The target is a hemerythrin-like domain-containing protein from Bacillota, possibly one domain of a longer chain. The site is a mostly helical surface with a short loop, mixing hydrophobic side chains with charged ones, many of them acidic.

Target sequence: MGKAIQDLRDEHASIHHVLSLMDRMLMDYTSQPSVKLRYYNELTTFYKVFADACHHGKEERYLFRYLASLKDPKIDVVLDELKDDHMQARRWVARMDDALFVEDLNEFARCAREYRDLLILHIEKEDRFFALIDGMMEDEVQRVIFSEFELHEEDVIGYGVHEELHKMIDQWGEIFNRE

The starting minibinder has 94 residues: MSELKEMAEVLERILEKIRDENVGVRQIKNDMRFLARRIRSGDASLIAFADFYLDLTMLAERLGNSELIKKIETFKEYVKEEQARRRRERRERE

This is the structural model for those sequences.
Amino acid sequence: MGKAIQDLRDEHASIHHVLSLMDRMLMDYTSQPSVKLRYYNELTTFYKVFADACHHGKEERYLFRYLASLKDPKIDVVLDELKDDHMQARRWVARMDDALFVEDLNEFARCAREYRDLLILHIEKEDRFFALIDGMMEDEVQRVIFSEFELHEEDVIGYGVHEELHKMIDQWGEIFNRE
Amino acid sequence: MSELKEMAEVLERILEKIRDENVGVRQIKNDMRFLARRIRSGDASLIAFADFYLDLTMLAERLGNSELIKKIETFKEYVKEEQARRRRERRERE
């Protein structure tokens, strides 16, 4: 598996893990609201920064741009579908954020479950697509794209932020997987 | 850190002058107040910086406010300096 595809798949695993932690948090979403509001805000921030600005941004700006340059109509149809998924996911996260600002936990939970369902299907579709395109790309092409991913992380979300997000995930795992 | 504190105050003042009652604008104003307090106490997280300037950049572009865009870029540079400082301090402890 080439370096760029491996990086994106590792991030899919992280996102999938956070979605499962969110499910645990939502099981009794109205209890202990002051404590849970902190975690819900952290989850929503993770989705905005890690899943959208970083991960989807890397895909759209570098990988999908490269794939579009191949001028293959079958690839272009998939790219359009995946970009639409990103846009819909972004809309759900904005609704989650709005719900938290007004402390409407019923609306937050509804939007969070819609986001989860969308993103699970999106990741499954994207992973199948990545398995196909991985063999179409030379290792050097993937190394160039990966170097662009690293610049994207620094330019868009900032140096050290990706590492801090992983620490935040680890802390959630310690709190919610014990129970 | 003093430059970051001063820029946060400038951004807070600029945001308070925006008359948009949209929920997203109120949210960004509230986030700035919270972040400014954390910056003053030295307790602002790198994730909070990233979240804030992503939302603020989207707002500034929507409003077409070139002055705000320039201030955001300056703020981002001060955040990069703070990130580098925290990285150096962590390495020295190891």

Every structure and every change in binding here comes from computation, and none has been measured. Each design adds mutations to the running best, which at first is this starting binder.

Y53R with D55F: good idea or bad idea for binding? Bad idea; predicted binding drops. The binder's D55 forms a salt bridge with the target's K48, which phenylalanine cannot do, while Y53 only grazes the target's V156, I157 and G158. The new design has no reliable pose, so the lost charge pair is only a suspect.

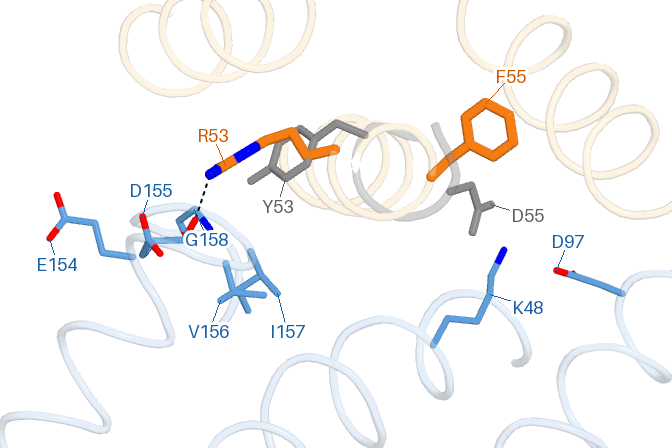
Y53R and D55F near the target's K48, D97 and V156–G158, with old side chains gray, new ones orange and target residues blue. The close-ups each come from a single predicted structure, whose polar contacts are dashed; the text counts only contacts that most of the models share.

Does R26Y with N30K compromise binding? Yes, the prediction is weaker. Both positions rest against the target's F101 before and after. Nearby, though, the binder's V23 leaves the target's D98, and its Q27 loses a hydrogen bond to the target's D97, suggesting that the helix sits less snugly.

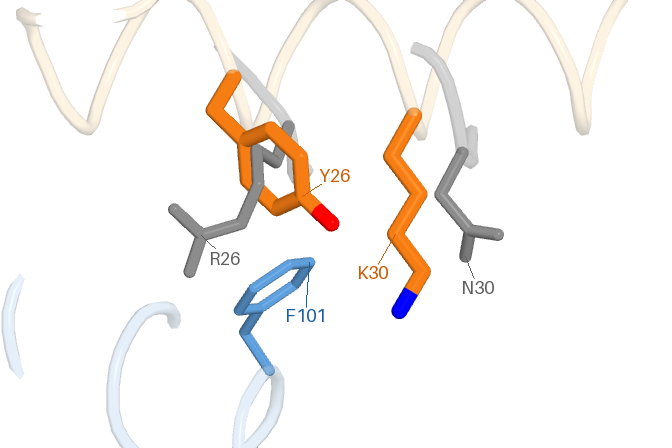
R26Y and N30K beside the target's F101.

Up, down, or flat: binding after Q27I and A50L? Far down, in the prediction, with no dependable pose. Isoleucine cannot make the binder Q27's hydrogen bond to the target's D97. Leucine may also be too large where the binder's A50 nestles against the target's I157 and V161.

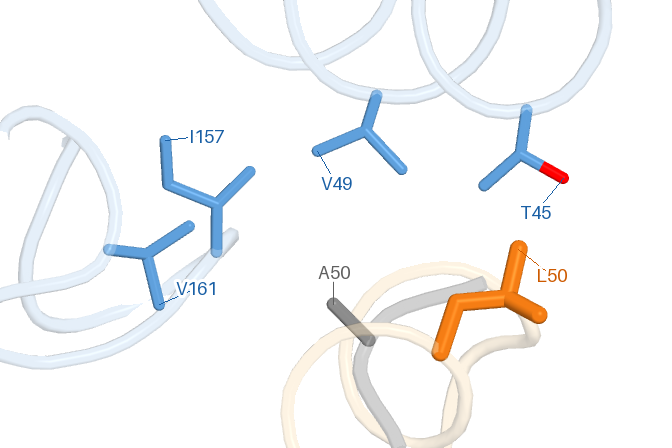
A50L with the target's T45, V49, I157 and V161.

What happens to binding in the Y53E, R90L variant? It likely goes down. The binder's Y53 makes only glancing contact and its R90 has no stable partner. With no trustworthy pose for the variant, the contacts leave the drop unexplained.

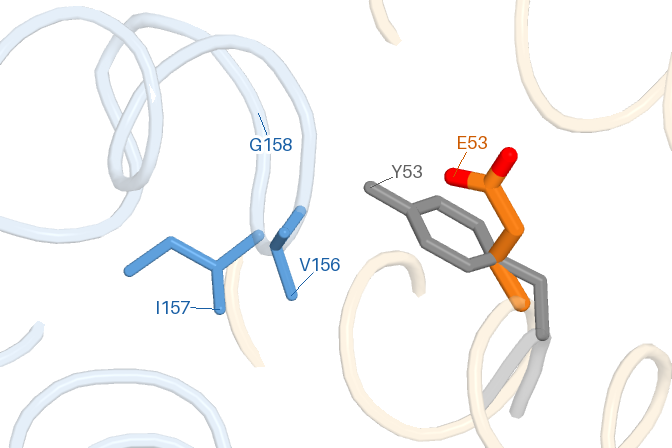
Y53E near the target's V156, I157 and G158.

Is V23T with D51R a good idea? A very good one: predicted affinity rises sharply. The binder's T23 lies against the target's D98, as valine did. At 51, aspartate hydrogen-bonds to the target's T45 and pairs with its K48. Arginine keeps the T45 bond, adds one to the target's T44 and forms a salt bridge with its D97. That reach plausibly outweighs the like charge of K48, though T23 may contribute too. This becomes the running best.

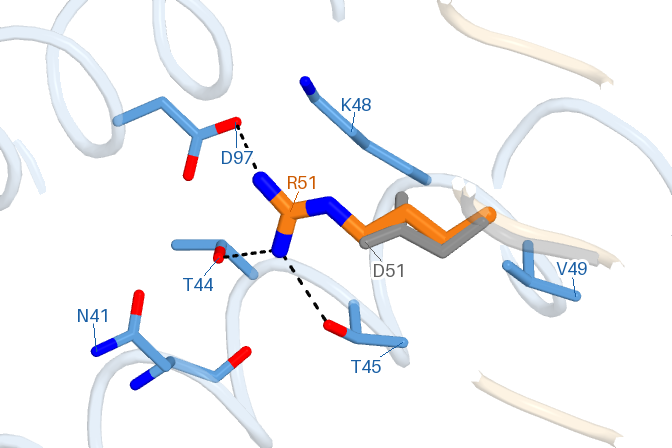
D51R among the target's T44, T45, K48 and D97.

Do Q27R and I47V compromise binding? They don't; they are predicted to strengthen it. The binder's R27 trades glutamine's hydrogen bonds for a salt bridge with the target's D97, a natural fit for this acidic patch. The smaller V47 still meets the target's E164, L165 and M168, and the binder backbone at 46 and 47 now hydrogen-bonds to E164, perhaps by sitting closer. The binder's K80 also pairs with the target's D155. Both mutations carry forward.

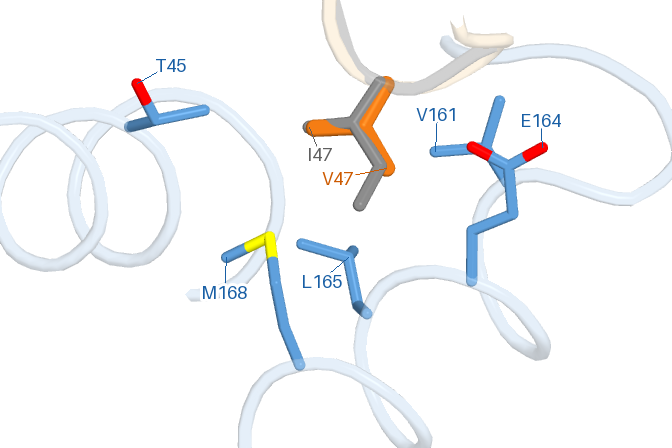
I47V beside the target's V161, E164, L165 and M168.

Is binding up, down, or flat after S45E and V47P? Predicted binding is far down. The binder's E45 loses serine's light touch on the target's E164. P47 keeps valine's packing, but proline has no backbone NH to donate, and the backbone bonds from 46 and 47 to E164 vanish, a likely cause.

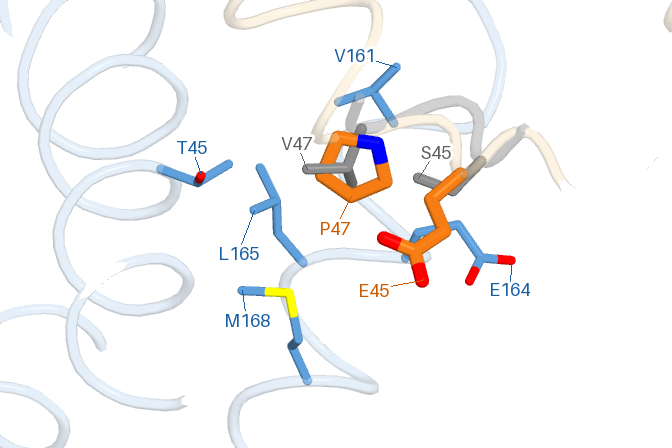
V47P and S45E near the target's E164, L165 and M168.

What happens to binding with L54I and K80E? It likely falls steeply. The binder's I54 still touches the target's V49 and A53, but reversing the charge at 80 removes the salt bridge to the target's D155. The binder's A50 also slips off V49, and its R51 releases the target's T44, so isoleucine's different branching may matter too.

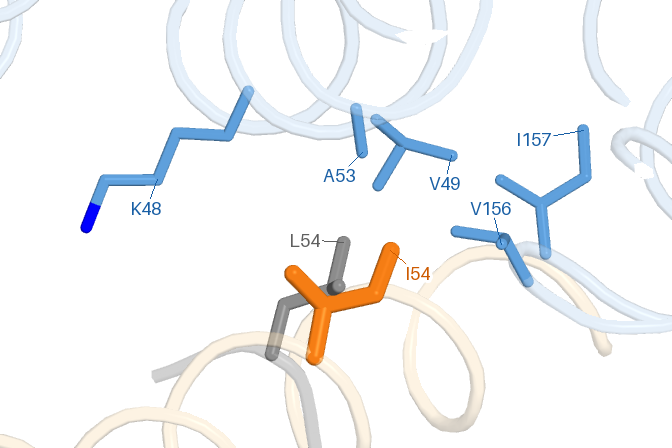
L54I with the target's K48, V49 and A53.

R51L with D55E: good idea or bad? Bad; modelled binding drops. The binder's E55 preserves the salt bridge with the target's K48. L51 lies against the target's T45, K48 and V49, but gives up arginine's bonds to T44, T45 and D97. Hydrophobic packing seems a poor substitute for that polar network.

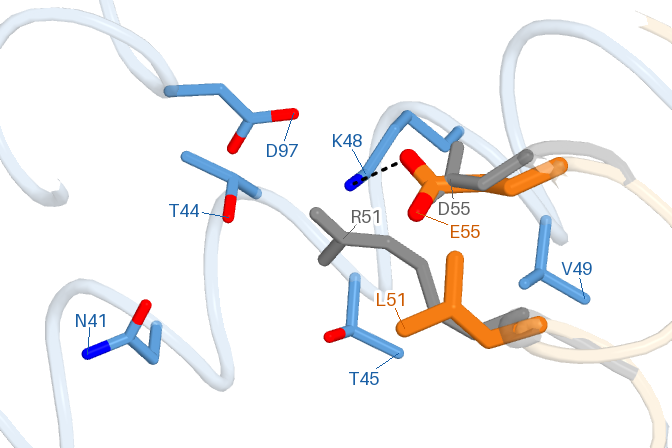
R51L and D55E among the target's T44, T45, K48 and D97.

Does K76R with R87M compromise binding? No, predicted binding is about the same. The binder's R76 hydrogen-bonds to the backbone of the target's D155, just as lysine does. M87 keeps arginine's contact with the target's Y159 and adds G160, suggesting that a long, flexible chain matters more here than charge. The running best stays.

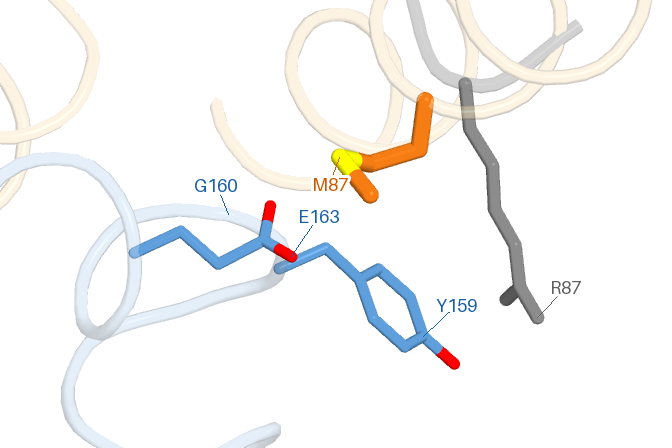
R87M beside the target's Y159 and G160.

Up, down, or flat after S45P and Y53V? Predicted binding is up. The binder's P45, like serine, only brushes the target's E164, and V53 gives up tyrosine's faint touch on the target's V156. The gain may be indirect, from a stiffer loop or less bulk. The binder's L46 and V47 gain packing against the target's Y159 and V161 respectively and lose it against E164, while its R27 switches salt bridges from the target's D97 to D98. This is the new running best.

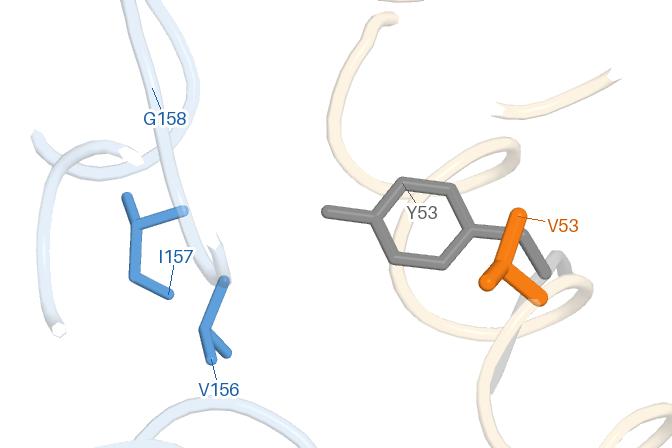
Y53V near the target's V156, I157 and G158.

What happens to binding in the D43E, K76Y variant? It likely plunges, despite new contacts. The binder's E43 pairs with the target's R38, though close to its acidic E42. Y76 replaces a light touch on the target's D155 with hydrogen bonds to the backbone of V156 and I157. Meanwhile, the binder's T23 leaves the target's D98 and F101, and its R27 stops packing against D97, which may cost more.

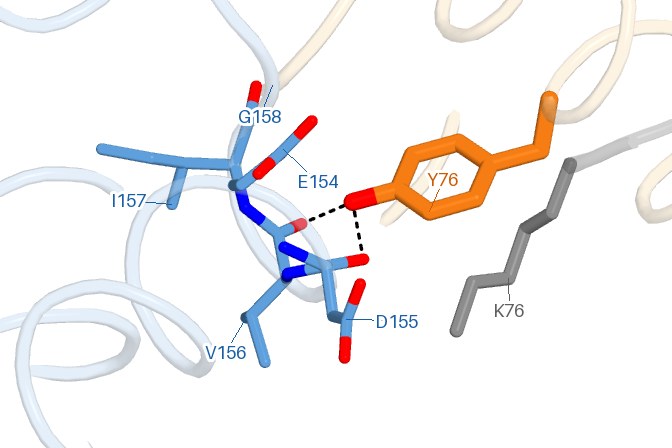
K76Y along the target's E154–G158.

Is K76Y with E94Q a good idea? A very bad one, by the prediction. The binder's position 94 has no lasting contact either way, and Y76 only skims the target's D155–I157 and V161. The pose moves, and the binder's T23 and R27 lose the same contacts as before. Since both designs share Y76, its bulky ring is the likely cause.

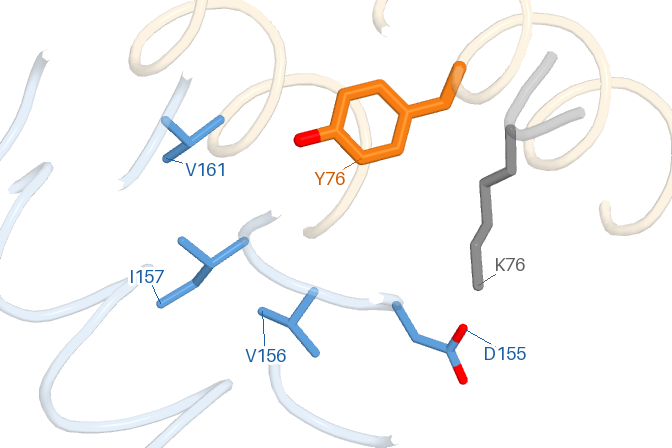
K76Y near the target's D155, V156, I157 and V161.

Do L54Y and Q83V compromise binding? Yes, computed binding weakens. The binder's Y54 hydrogen-bonds to the target's D52 but leaves V49. V83 touches the target's Y159, yet cannot make glutamine's hydrogen bonds to the backbone of I157 and Y159. The binder's T23 and R26 also come off the target's F101. Either mutation could be responsible.

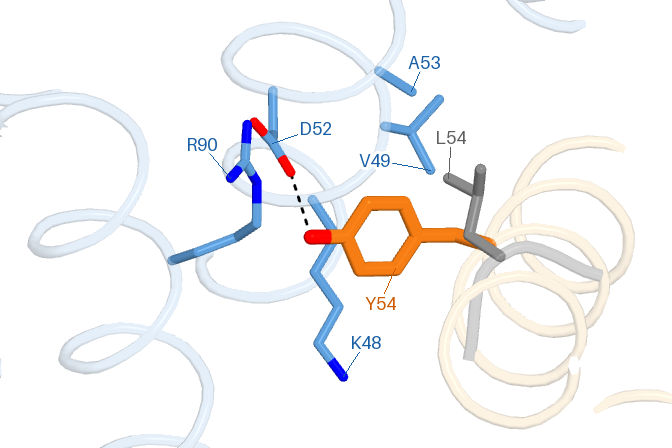
L54Y with the target's K48, V49, D52 and A53.

Up, down, or flat: binding after E9Q and R87K? Essentially flat, in the model. The binder's position 9 stays out of the interface, and K87 lies against the target's Y159 as arginine does, again suggesting that a flexible chain is enough. The running best is unchanged.

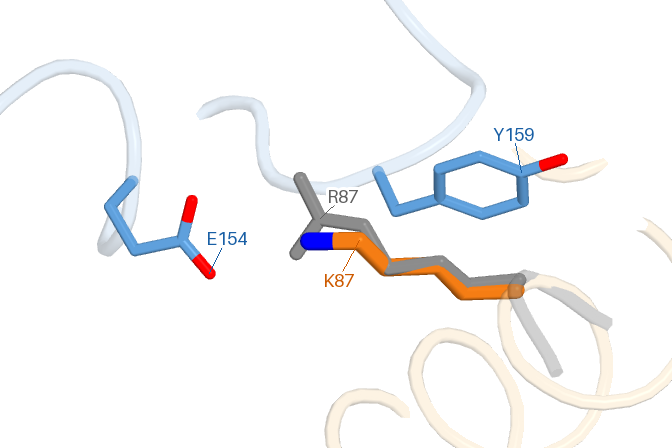
R87K with the target's E154 and Y159.

What happens to binding with A48G and Q83M? It likely goes down. The binder's position 48 has no regular target contact, though glycine may loosen its helix. M83 just grazes the target's I157 and V161, losing glutamine's bonds to the target backbone. The binder repositions, taking its T23 and R27 off the target's F101.

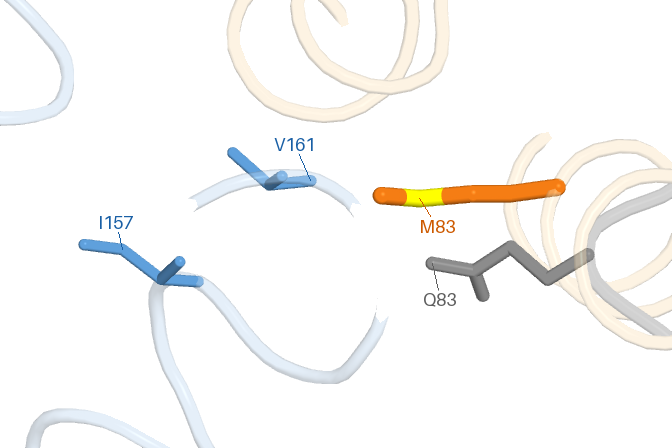
Q83M near the target's I157 and V161, with the old binder laid onto the new pose.

R86E with R87F: good idea or bad? Bad; expected affinity drops. Both binder arginines lean on the target's Y159. F87 keeps that contact and adds the target's G160, but E86 loses touch. The pose changes, and the binder's T23 again leaves the target's D98 and F101. The lost contact at 86 or the rigid ring at 87 could be behind it.

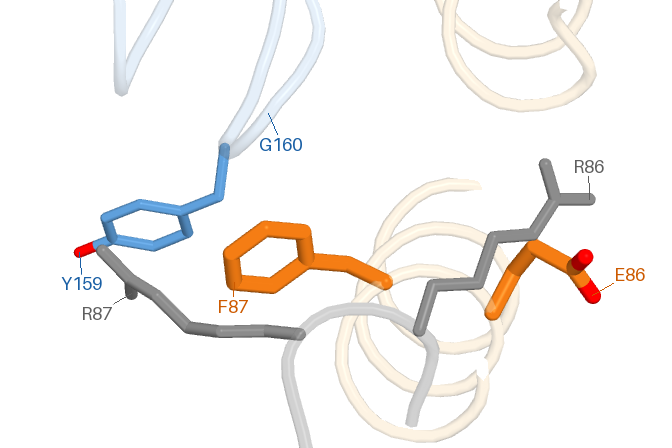
R87F and R86E beside the target's Y159 and G160, with the old binder laid onto the new pose.

The best design overall carries V23T, Q27R, S45P, I47V, D51R and Y53V. Its modelled interface is confident, and its predicted binding is far better than the start's.

Final sequence: MSELKEMAEVLERILEKIRDENTGVRRIKNDMRFLARRIRSGDAPLVAFARFVLDLTMLAERLGNSELIKKIETFKEYVKEEQARRRRERRERE

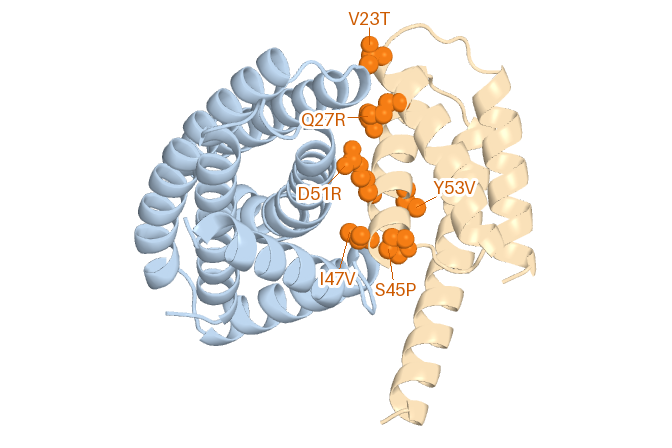
The final complex, with the target pale blue, the binder pale orange and side chains that differ from the start as orange spheres.

So what does this target want? Although the mutations come in pairs, blurring individual credit, the predictions favor arginines at binder positions 27 and 51, facing the target's D97 and D98, with R51 also bonding to its T44 and T45. They favor an acid at binder position 55 for the target's K48, and lysine at 80 by its D155. The binder's T23, R26, R27 and N30 should stay seated on the target's F101.

In the middle, they favor modest hydrophobic side chains: the binder's A50 and L54 on the target's V49, and its L46 and V47 by the target's Y159–L165, with backbone free to bond to E164. The binder's P45 and V53 appear to help indirectly. At the target's loop, they favor glutamine at binder position 83 for backbone hydrogen bonds, and long, flexible chains at 86 and 87 against Y159.

The predictions argue against proline at binder position 47, tyrosine at 76, a negative charge at 80, and hydrophobic replacements for the hydrogen-bonding residues at 27, 51 and 83. Be wary, too, of any new contact that comes at the price of the binder's hold around the target's D97, D98 and F101.